Scientist: How does a nanobody grip a site where an exposed tryptophan and leucines share the helices with polar glutamines and charged side chains, next to a short loop? It has to cover the greasy parts without stranding the polar ones. The target is an HTH hxlR-type domain-containing protein from Archangiaceae.

Target sequence: MRKTSSTNFKNERALDESCPLAYAIRLIGHRWKPHLLWDLFSGPKRFSELKARTEGISERMLASQLKQLEVDGLVEKLPLRPGARVAKYRISQAGQQLQPLLLELARWGQKHRVARRDRGK

Starting nanobody: QVQLVESGGGLVQAGGSLRLSCAASGFSISTYTAHWYRQAPGKEREWVAAIGSEGDFTHYADSVKGRFTISRDNAKNTVYLQMNSLKPEDTAVYYCNVIENRPIALAKEYWGQGTQVTVSS

A model of the two together, with the target as the first chain:
């Protein structure tokens, strides 16, 4: 987690307050966060399930990303049921509203990536 | 051919009830997360509710909690929105949206054409 007193952290907070787009990008703008959100749109999942569905992520990185998403109000950790050993994560109400926005962003990204590959021939 | 069609809208007095249906044909909704949206004249489209593909989770906008219930019957390939205690501010075109539980690069999305709900005082 970033130090709260770093110059980079303070600069990011100032931009967030003046630009809604910058704010939104900070919440989802890590390589793994959009993927994790997407996995949770289909329903609650255990840590181990998210790990298995996310190729290349370490346990330390997964825990960090899920905590950040929880702090930012996009993901919730479900209370343990009696007899359950592990908690599940689920998308929050605010996070659920991102599903069509992320899909649209992904479609743009796919088209742009293909176009750049074709031009680099 | 693939279709997603809303029905059940109409004119109703404040305090009344309506049940909207969203029927899919040409594909199975059993692997899709479903949403209801609404758009009043001159306003931005507003998210209303969501339900997981197995009915395993639901989310509601604060403005409709306790009054609206989203449900699904995968055997009938249909999603529902039961709307009780209707208010004039619920007047809008209601849209059904489904997004496939697949990796985001492959996920399909369908929208219905909408059904009008008018709540008179």
């Amino acid at each position: 987690m970033r130090k709260t007193s770093s110059t980079n952290f303070k600069n990011e907070r100032a931009l967030d307050e003046s630009c809604p787009l910058a704010y939104a990008i900070r919440l989802i703008g890590h390589r793994w966060k959009p993927h994790l959100l997407w996995d949770l749109f289909s329903g609650p999942k255990r840590f181990s399930e998210l790990k298995a569905r996310t190729e290349g992520i370490s346990e330390r990185m997964l825990a960090s990303q899920l905590k950040q998403l929880e702090v930012d109000g996009l993901v919730e950790k479900l209370p343990l049921r009696p007899g359950a050993r592990v908690a599940k994560y689920r998308i929050s109400q605010a996070g659920q509203q991102l599903q069509p926005l992320l899909l649209e962003l992904a479609r743009w990204g796919q088209k742009h990536r293909v176009a750049r590959r074709d031009r680099g021939k | 051919q693939v279709q997603l069609v809303e029905s059940g809208g109409g004119l109703v007095q404040a305090g009344g009830s309506l049940r909207l249906s969203c029927a899919a044909s040409g594909f199975s909704i059993s692997t899709y997360t479903a949403h209801w949206y609404r758009q009043a004249p001159g306003k931005e489209r507003e998210w209303v509710a969501a339900i997981g593909s197995e009915g395993d989770f639901t989310h509601y906008a604060d403005s409709v909690k306790g009054r609206f219930t989203i449900s699904r019957d995968n055997a009938k390939n249909t999603v529902y929105l039961q709307m009780n205690s209707l208010k004039p501010e619920d007047t809008a075109v209601y849209y059904c949206n489904v997004i496939e539980n697949r990796p985001i690069a492959l996920a399909k999305e369908y929208w219905g054409q909408g059904t009008q709900v008018t709540v008179s005082s």

Colleague: Every structure and outcome here is a computed prediction, and none comes from an experiment. Residues are numbered sequentially along each chain, not by an antibody scheme. Edits are always to the binder, and each mutant is built on the running best and compared with it.

Scientist: Take D56Y+I99H. D56 in CDR2 grazes the target's S42, G43 and P44, while I99 in CDR3 rests against its W38, Q99, P100 and L103.

Colleague: That mutant is far inferior by the score, with no reliable pose to inspect. A polar ring may suit that largely nonpolar patch poorly, though the tyrosine could also be responsible.

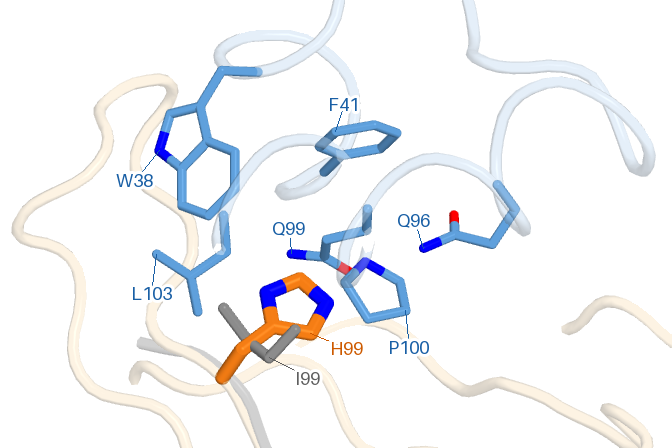
I99H overlaid on the earlier pose near target W38, Q99, P100 and L103, with the old side chain gray, the new one orange and target residues blue. In every panel, a dashed line is a polar contact in that particular model; a bond that most other predictions lack is treated as absent in the text.

Scientist: What about E100Y+R102K, both in CDR3? E100 only brushes the target's W38, and R102 hydrogen-bonds to it through the backbone.

Colleague: By the score, it is inferior. Y100 still only brushes W38, and K102 loses the hydrogen bond, just skimming target W38 and R53. Binder I99 and I104 also lose packing. Lysine has the same backbone as arginine, so the loop has probably shifted, through either edit.

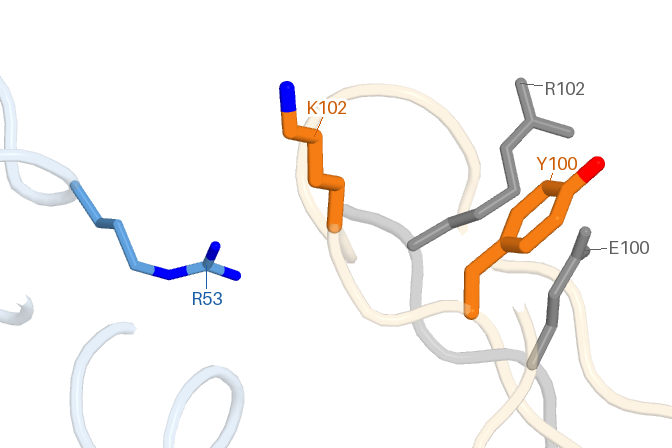
R102K and E100Y, with target R53.

Scientist: And I99F+P103I? I99 sits in the target's W38 patch, which P103 in CDR3 hardly reaches.

Colleague: The result is far inferior by the score, and no dependable pose emerges. Both new residues are hydrophobic, so greasiness alone is evidently not enough. The ring may be too big, or the loop may need proline's stiffness.

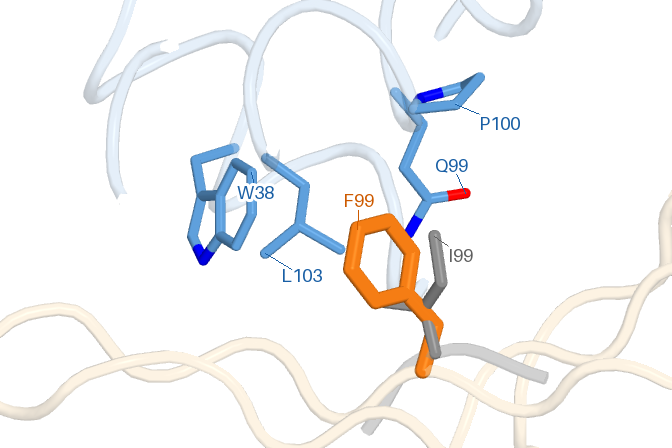
I99F beside target W38, Q99, P100 and L103.

Scientist: Consider G55D+E109D. G55 in CDR2 has no lasting contact, and E109 in CDR3 lies against the target's L103.

Colleague: This mutant is superior by the score and becomes the running best. D109 keeps L103 and forms a salt bridge with target R107, despite the like-charged E104 nearby. D55 just reaches target P44, and binder S53 and E54 gain backbone hydrogen bonds to target S42, although I99 loses L103. A better-seated CDR2 or the charge pair could explain the gain.

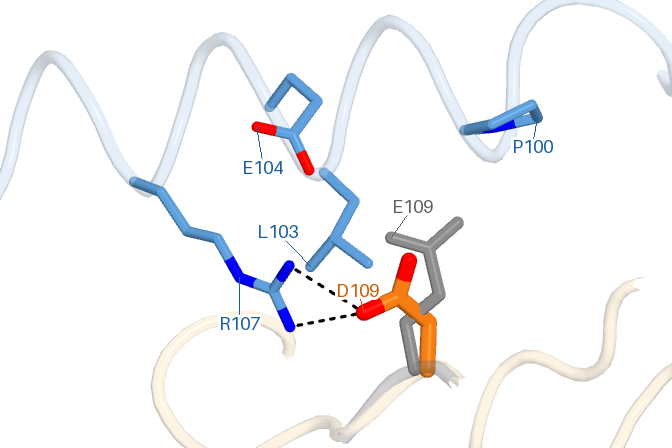
E109D among target P100, L103, E104 and R107.

Scientist: From there, T33W+E54I? T33 in CDR1 bonds to the target's F41 backbone and touches its Q99. E54 in CDR2 hydrogen-bonds to target S42 and pairs with K45.

Colleague: It comes out far inferior by the score. The pose moves: W33 lies across target S42, G43 and P44, bonding to the S42 backbone, while I54 makes no stable contact. Binder H35 loses its hold on target Q96 and Q99. The large ring probably displaces the binder, and isoleucine cannot replace a salt bridge.

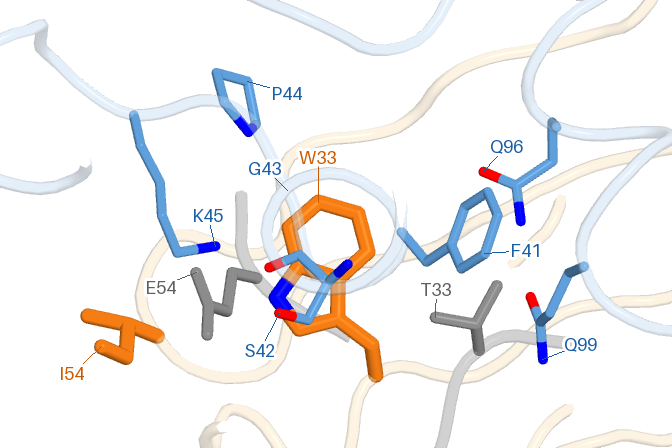
T33W and E54I near target F41, S42, G43, P44 and K45.

Scientist: How does G52F+I99G fare? G52 in CDR2 is in faint contact with the target's F41 and S42, and I99 packs against its W38, Q99 and P100.

Colleague: Far inferior by the score, without a trustworthy pose. Phenylalanine may crowd the approach to the target loop, while glycine removes the packing side chain at 99. Either could be enough.

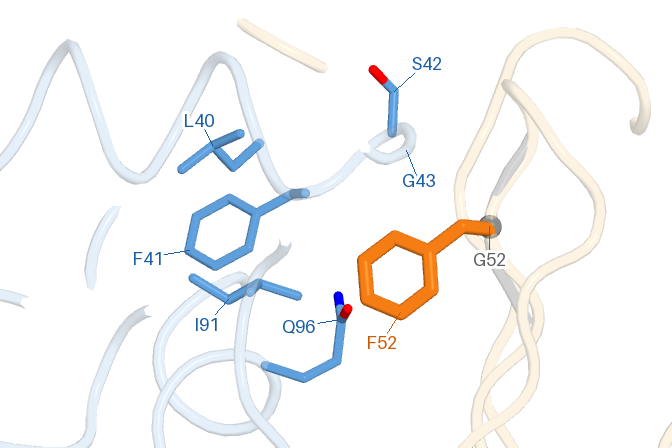
G52F overlaid on the earlier pose, near target F41, S42 and G43.

Scientist: Then A50W+D109E. A50 in CDR2 touches the target's Q96, and D109 contacts its L103 and R107.

Colleague: By the score, that one is far inferior. W50 reaches target F41, I91 and Q96, but binder T33 loses F41 and Q99, and H35 loses Q96. E109 makes the same contacts as the aspartate, salt bridge included. That points to the tryptophan prying its neighbours off the target, though it isn't tried alone.

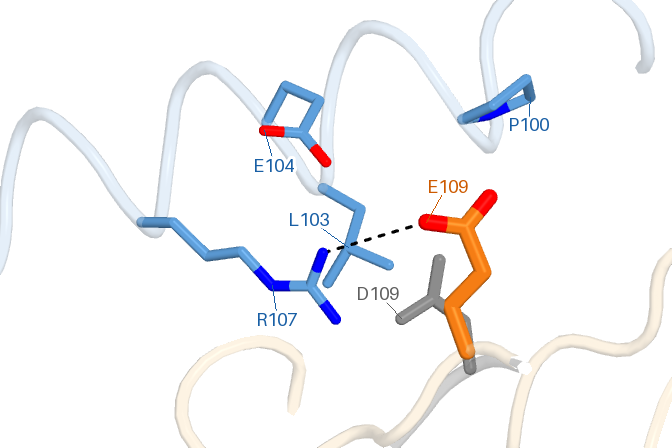
D109E with target P100, L103, E104 and R107.

Scientist: What happens with F57Y+I104L? F57 in CDR2 covers the target's S42, G43, P44 and I91. I104 in CDR3 nestles among its W38, L102, L103 and A106.

Colleague: The pair is inferior by the score. Y57 trades those contacts for packing and a hydrogen bond with target R90, and L104 loses L102. The new bond may not repay the lost packing.

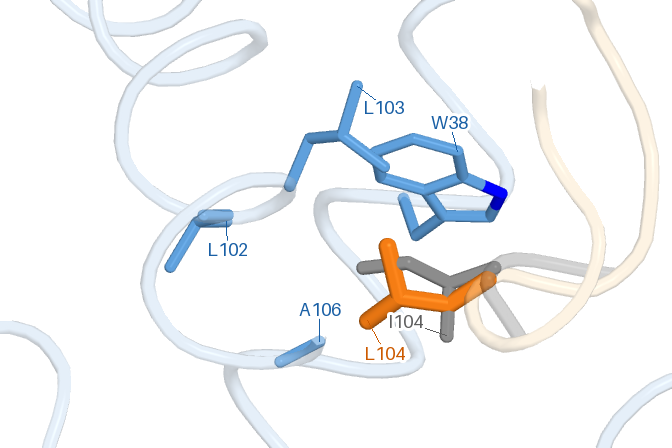
I104L against target W38, L102, L103 and A106.

Scientist: And F57V+P103A? That replaces the same ring on the target's loop, and the proline that skims its W38.

Colleague: The score is essentially unchanged, so the running best stays. V57 touches target P44 and R90, A103 still skims W38, and binder I104 loses target L102. Apparently neither the ring nor the proline is essential. That makes lost stiffness a weaker explanation for I99F+P103I.

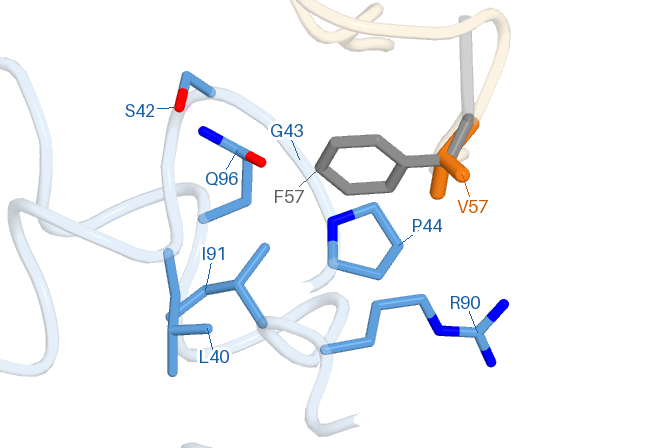
F57V near target S42, G43, P44, R90 and I91.

Scientist: Suppose we take H35Q+I104L. H35 in CDR1 leans on the target's Q96 and hydrogen-bonds to its Q99, and I104 occupies the hydrophobic patch by W38.

Colleague: That is inferior by the score. Q35 only grazes target Q96, Q99 and P100, and L104 again misses L102. Glutamine can hydrogen-bond, but it may lack the ring's shape and fixed geometry. The two effects can't be separated.

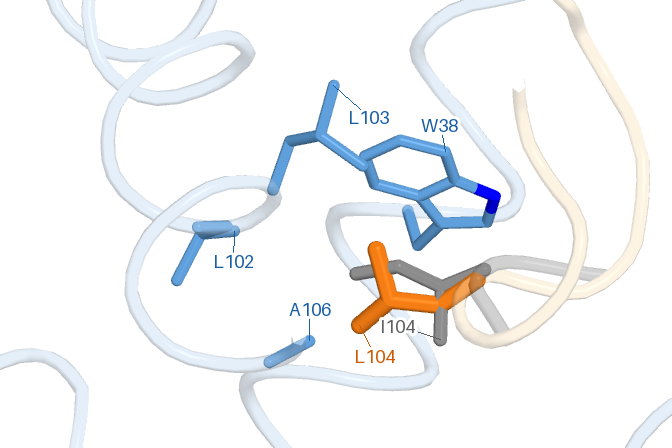
I104L with target W38, L102, L103 and A106.

Scientist: What of S28T+G52S? S28 in CDR1 has no persistent contact, and G52 lightly touches the target's F41 and S42.

Colleague: It is superior by the score, and both edits pass into the running best. T28 stays off the target, and S52 touches as lightly as glycine. Binder D55 now packs against target P44, which F57 leaves, and I104 loses target L102. Serine might steady CDR2, but the contacts don't really explain the gain.

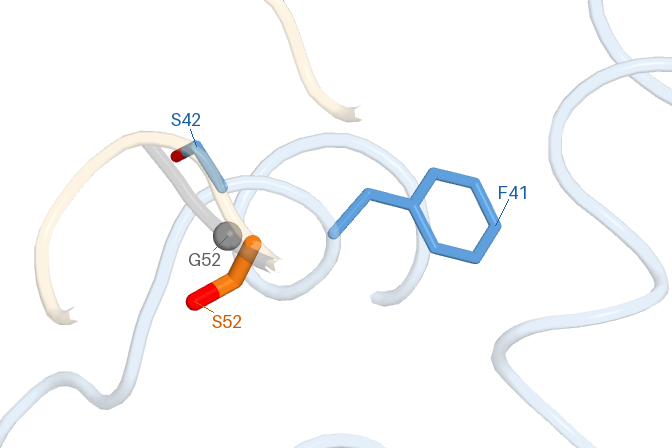
G52S beside target F41 and S42.

Scientist: On that design, T33S+F57L? T33 holds the target's F41 backbone and touches Q99, while F57 now rests on its R90.

Colleague: This mutant proves inferior by the score. S33 keeps the hydrogen bond but loses Q99, and L57 touches target P44 and R90. Binder I104 regains target L102, while E54 loses G43. Since valine is tolerated at 57, threonine's missing methyl group is the likelier cause.

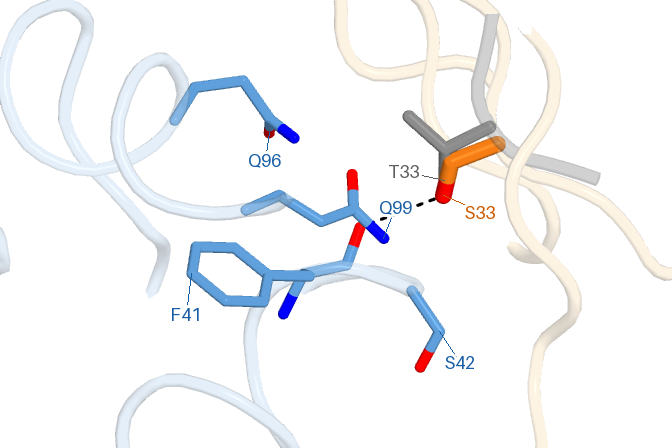
T33S near target F41, S42, Q96 and Q99.

Scientist: How about F57M+I104L? F57 lies on the target's R90, and I104 on its W38, L103 and A106.

Colleague: Inferior by the score. M57 spreads over target P44, R90 and I91, L104 keeps the same partners, and binder E54 loses target G43. Every mutant with I104L falls behind, so isoleucine's shape may fit better. Still, the edit never appears alone, and its contacts here show no reason.

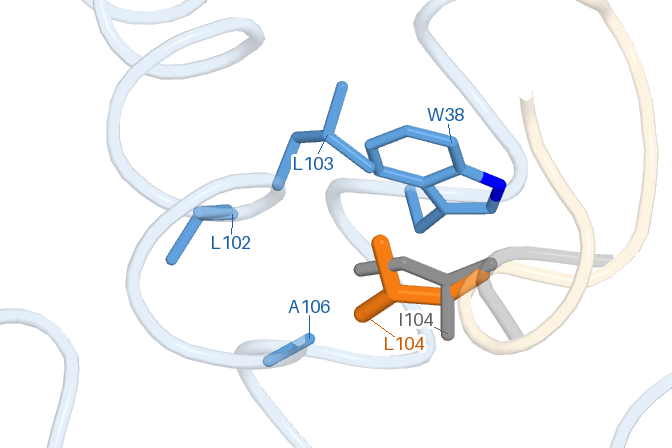
I104L among target W38, L102, L103 and A106.

Scientist: Take H35F+S52E. H35 packs against the target's Q96 and P100 and bonds to Q99. S52 sits lightly by its F41 and S42.

Colleague: By the score it is far inferior, and no credible pose forms. Phenylalanine keeps a ring but cannot make histidine's hydrogen bond, and glutamate may force a charge into a tight space.

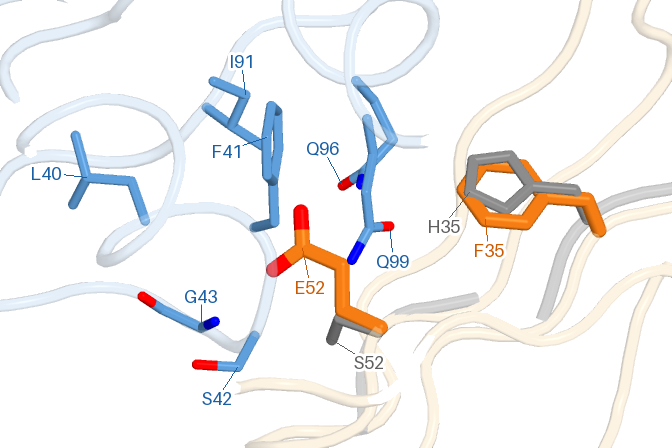
H35F and S52E overlaid on the earlier pose, near target F41, S42, Q96 and Q99.

Scientist: And S52V+D55S? S52 grazes the target's F41 and S42, and D55 rests against its P44.

Colleague: That combination is far inferior by the score. V52 packs on target S42, but S55 has no regular contact. Binder T33 loses its hydrogen bond to target F41, and E54 loses its bonds to S42. The branched valine may wedge the loops apart, or the aspartate may be needed to shape CDR2.

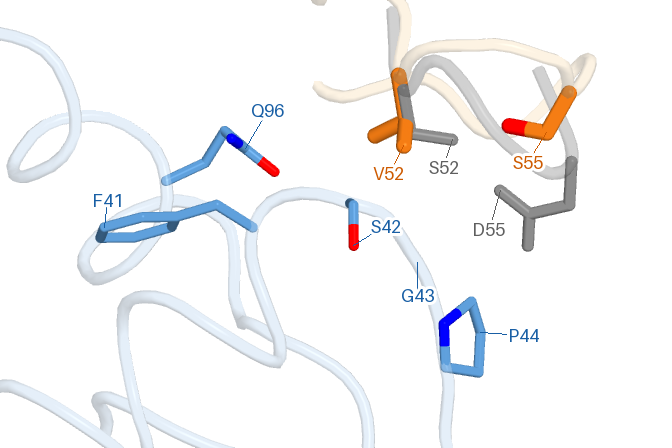
S52V and D55S by target F41, S42, G43 and P44.

Scientist: What does A50F+S53V do? A50 touches the target's Q96, and S53 in CDR2 just brushes its S42.

Colleague: It ends up inferior by the score. F50 stays on Q96, and V53 gains packing and a backbone bond with S42. However, binder T33 swaps its bond from target F41 to Q99, H35 loses Q96, and E54 loses a bond to S42. As with tryptophan, a ring at 50 seems to disturb its neighbours.

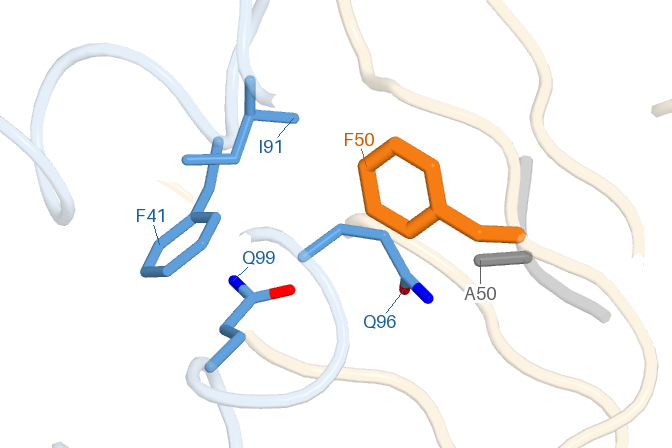
A50F near target F41, I91, Q96 and Q99.

Scientist: Consider H35T+I99S. H35 contacts the target's Q96, Q99 and P100, and I99 packs against its W38, Q99, P100 and L103.

Colleague: The mutant is far inferior by the score. T35 scarcely reaches the two target glutamines, and S99 offers only a hydrogen bond to Q99. Binder Y37, W47 and H59 pick up contacts, but these probably cannot make up for shrinking two central side chains.

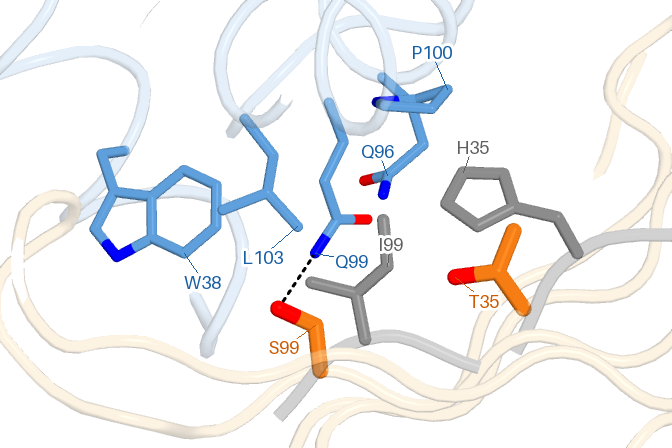
I99S and H35T with target W38, Q96, Q99, P100 and L103.

Scientist: And E100D+P103N? Both old residues make only glancing contact with the target's W38.

Colleague: By the score, it is inferior. D100 loses touch, and N103 still only glances off W38. Binder N101 moves onto target W38 and F41, giving up its bond to S42, while I99 and R102 lose their hold on W38. Residues that hardly touch the target may still set the shape of CDR3.

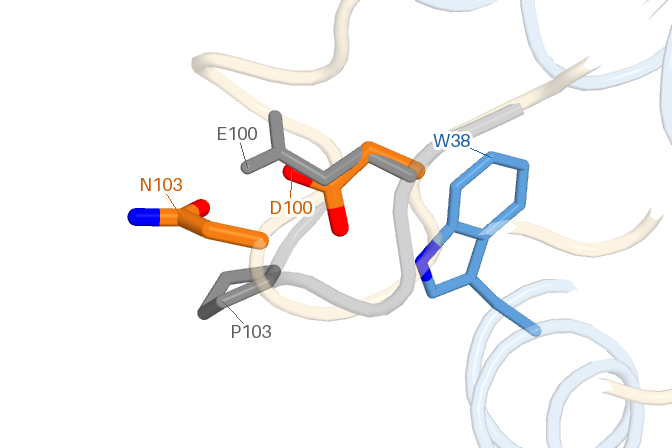
P103N and E100D beside target W38.

Scientist: So which design is best overall?

Colleague: The one carrying S28T+G52S+G55D+E109D. It is far superior to the start by the score, and its interface is predicted with confidence.

Final nanobody: QVQLVESGGGLVQAGGSLRLSCAASGFTISTYTAHWYRQAPGKEREWVAAISSEDDFTHYADSVKGRFTISRDNAKNTVYLQMNSLKPEDTAVYYCNVIENRPIALAKDYWGQGTQVTVSS

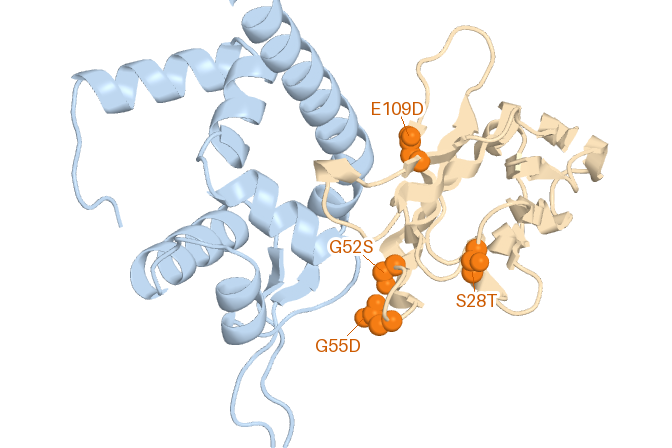
The final complex, with the target pale blue, the binder pale orange and side chains that differ from the start as orange spheres.

Scientist: What does this target want from a binder?

Colleague: The predictions favor compact, branched hydrophobes, binder I99 and I104, on the patch around target W38 and L103. At the target's Q96 and Q99, they favor binder H35, which both packs and hydrogen-bonds, with T33 also holding the target's F41 backbone. Binder W47, H59 and Y60 keep their contacts around target Q93, though no edit probes them.

Acidic side chains suit the edges: binder E54 engages target S42 and K45, D55 rests on P44, and D109 pairs with R107. Binder position 57 can do without a ring.

The predictions argue against bulk at binder positions 33, 50 and 52, against replacing H35, I99 or I104, and against CDR3 changes that break R102's backbone bond to target W38. Because every mutant pairs two edits, these preferences remain inferences.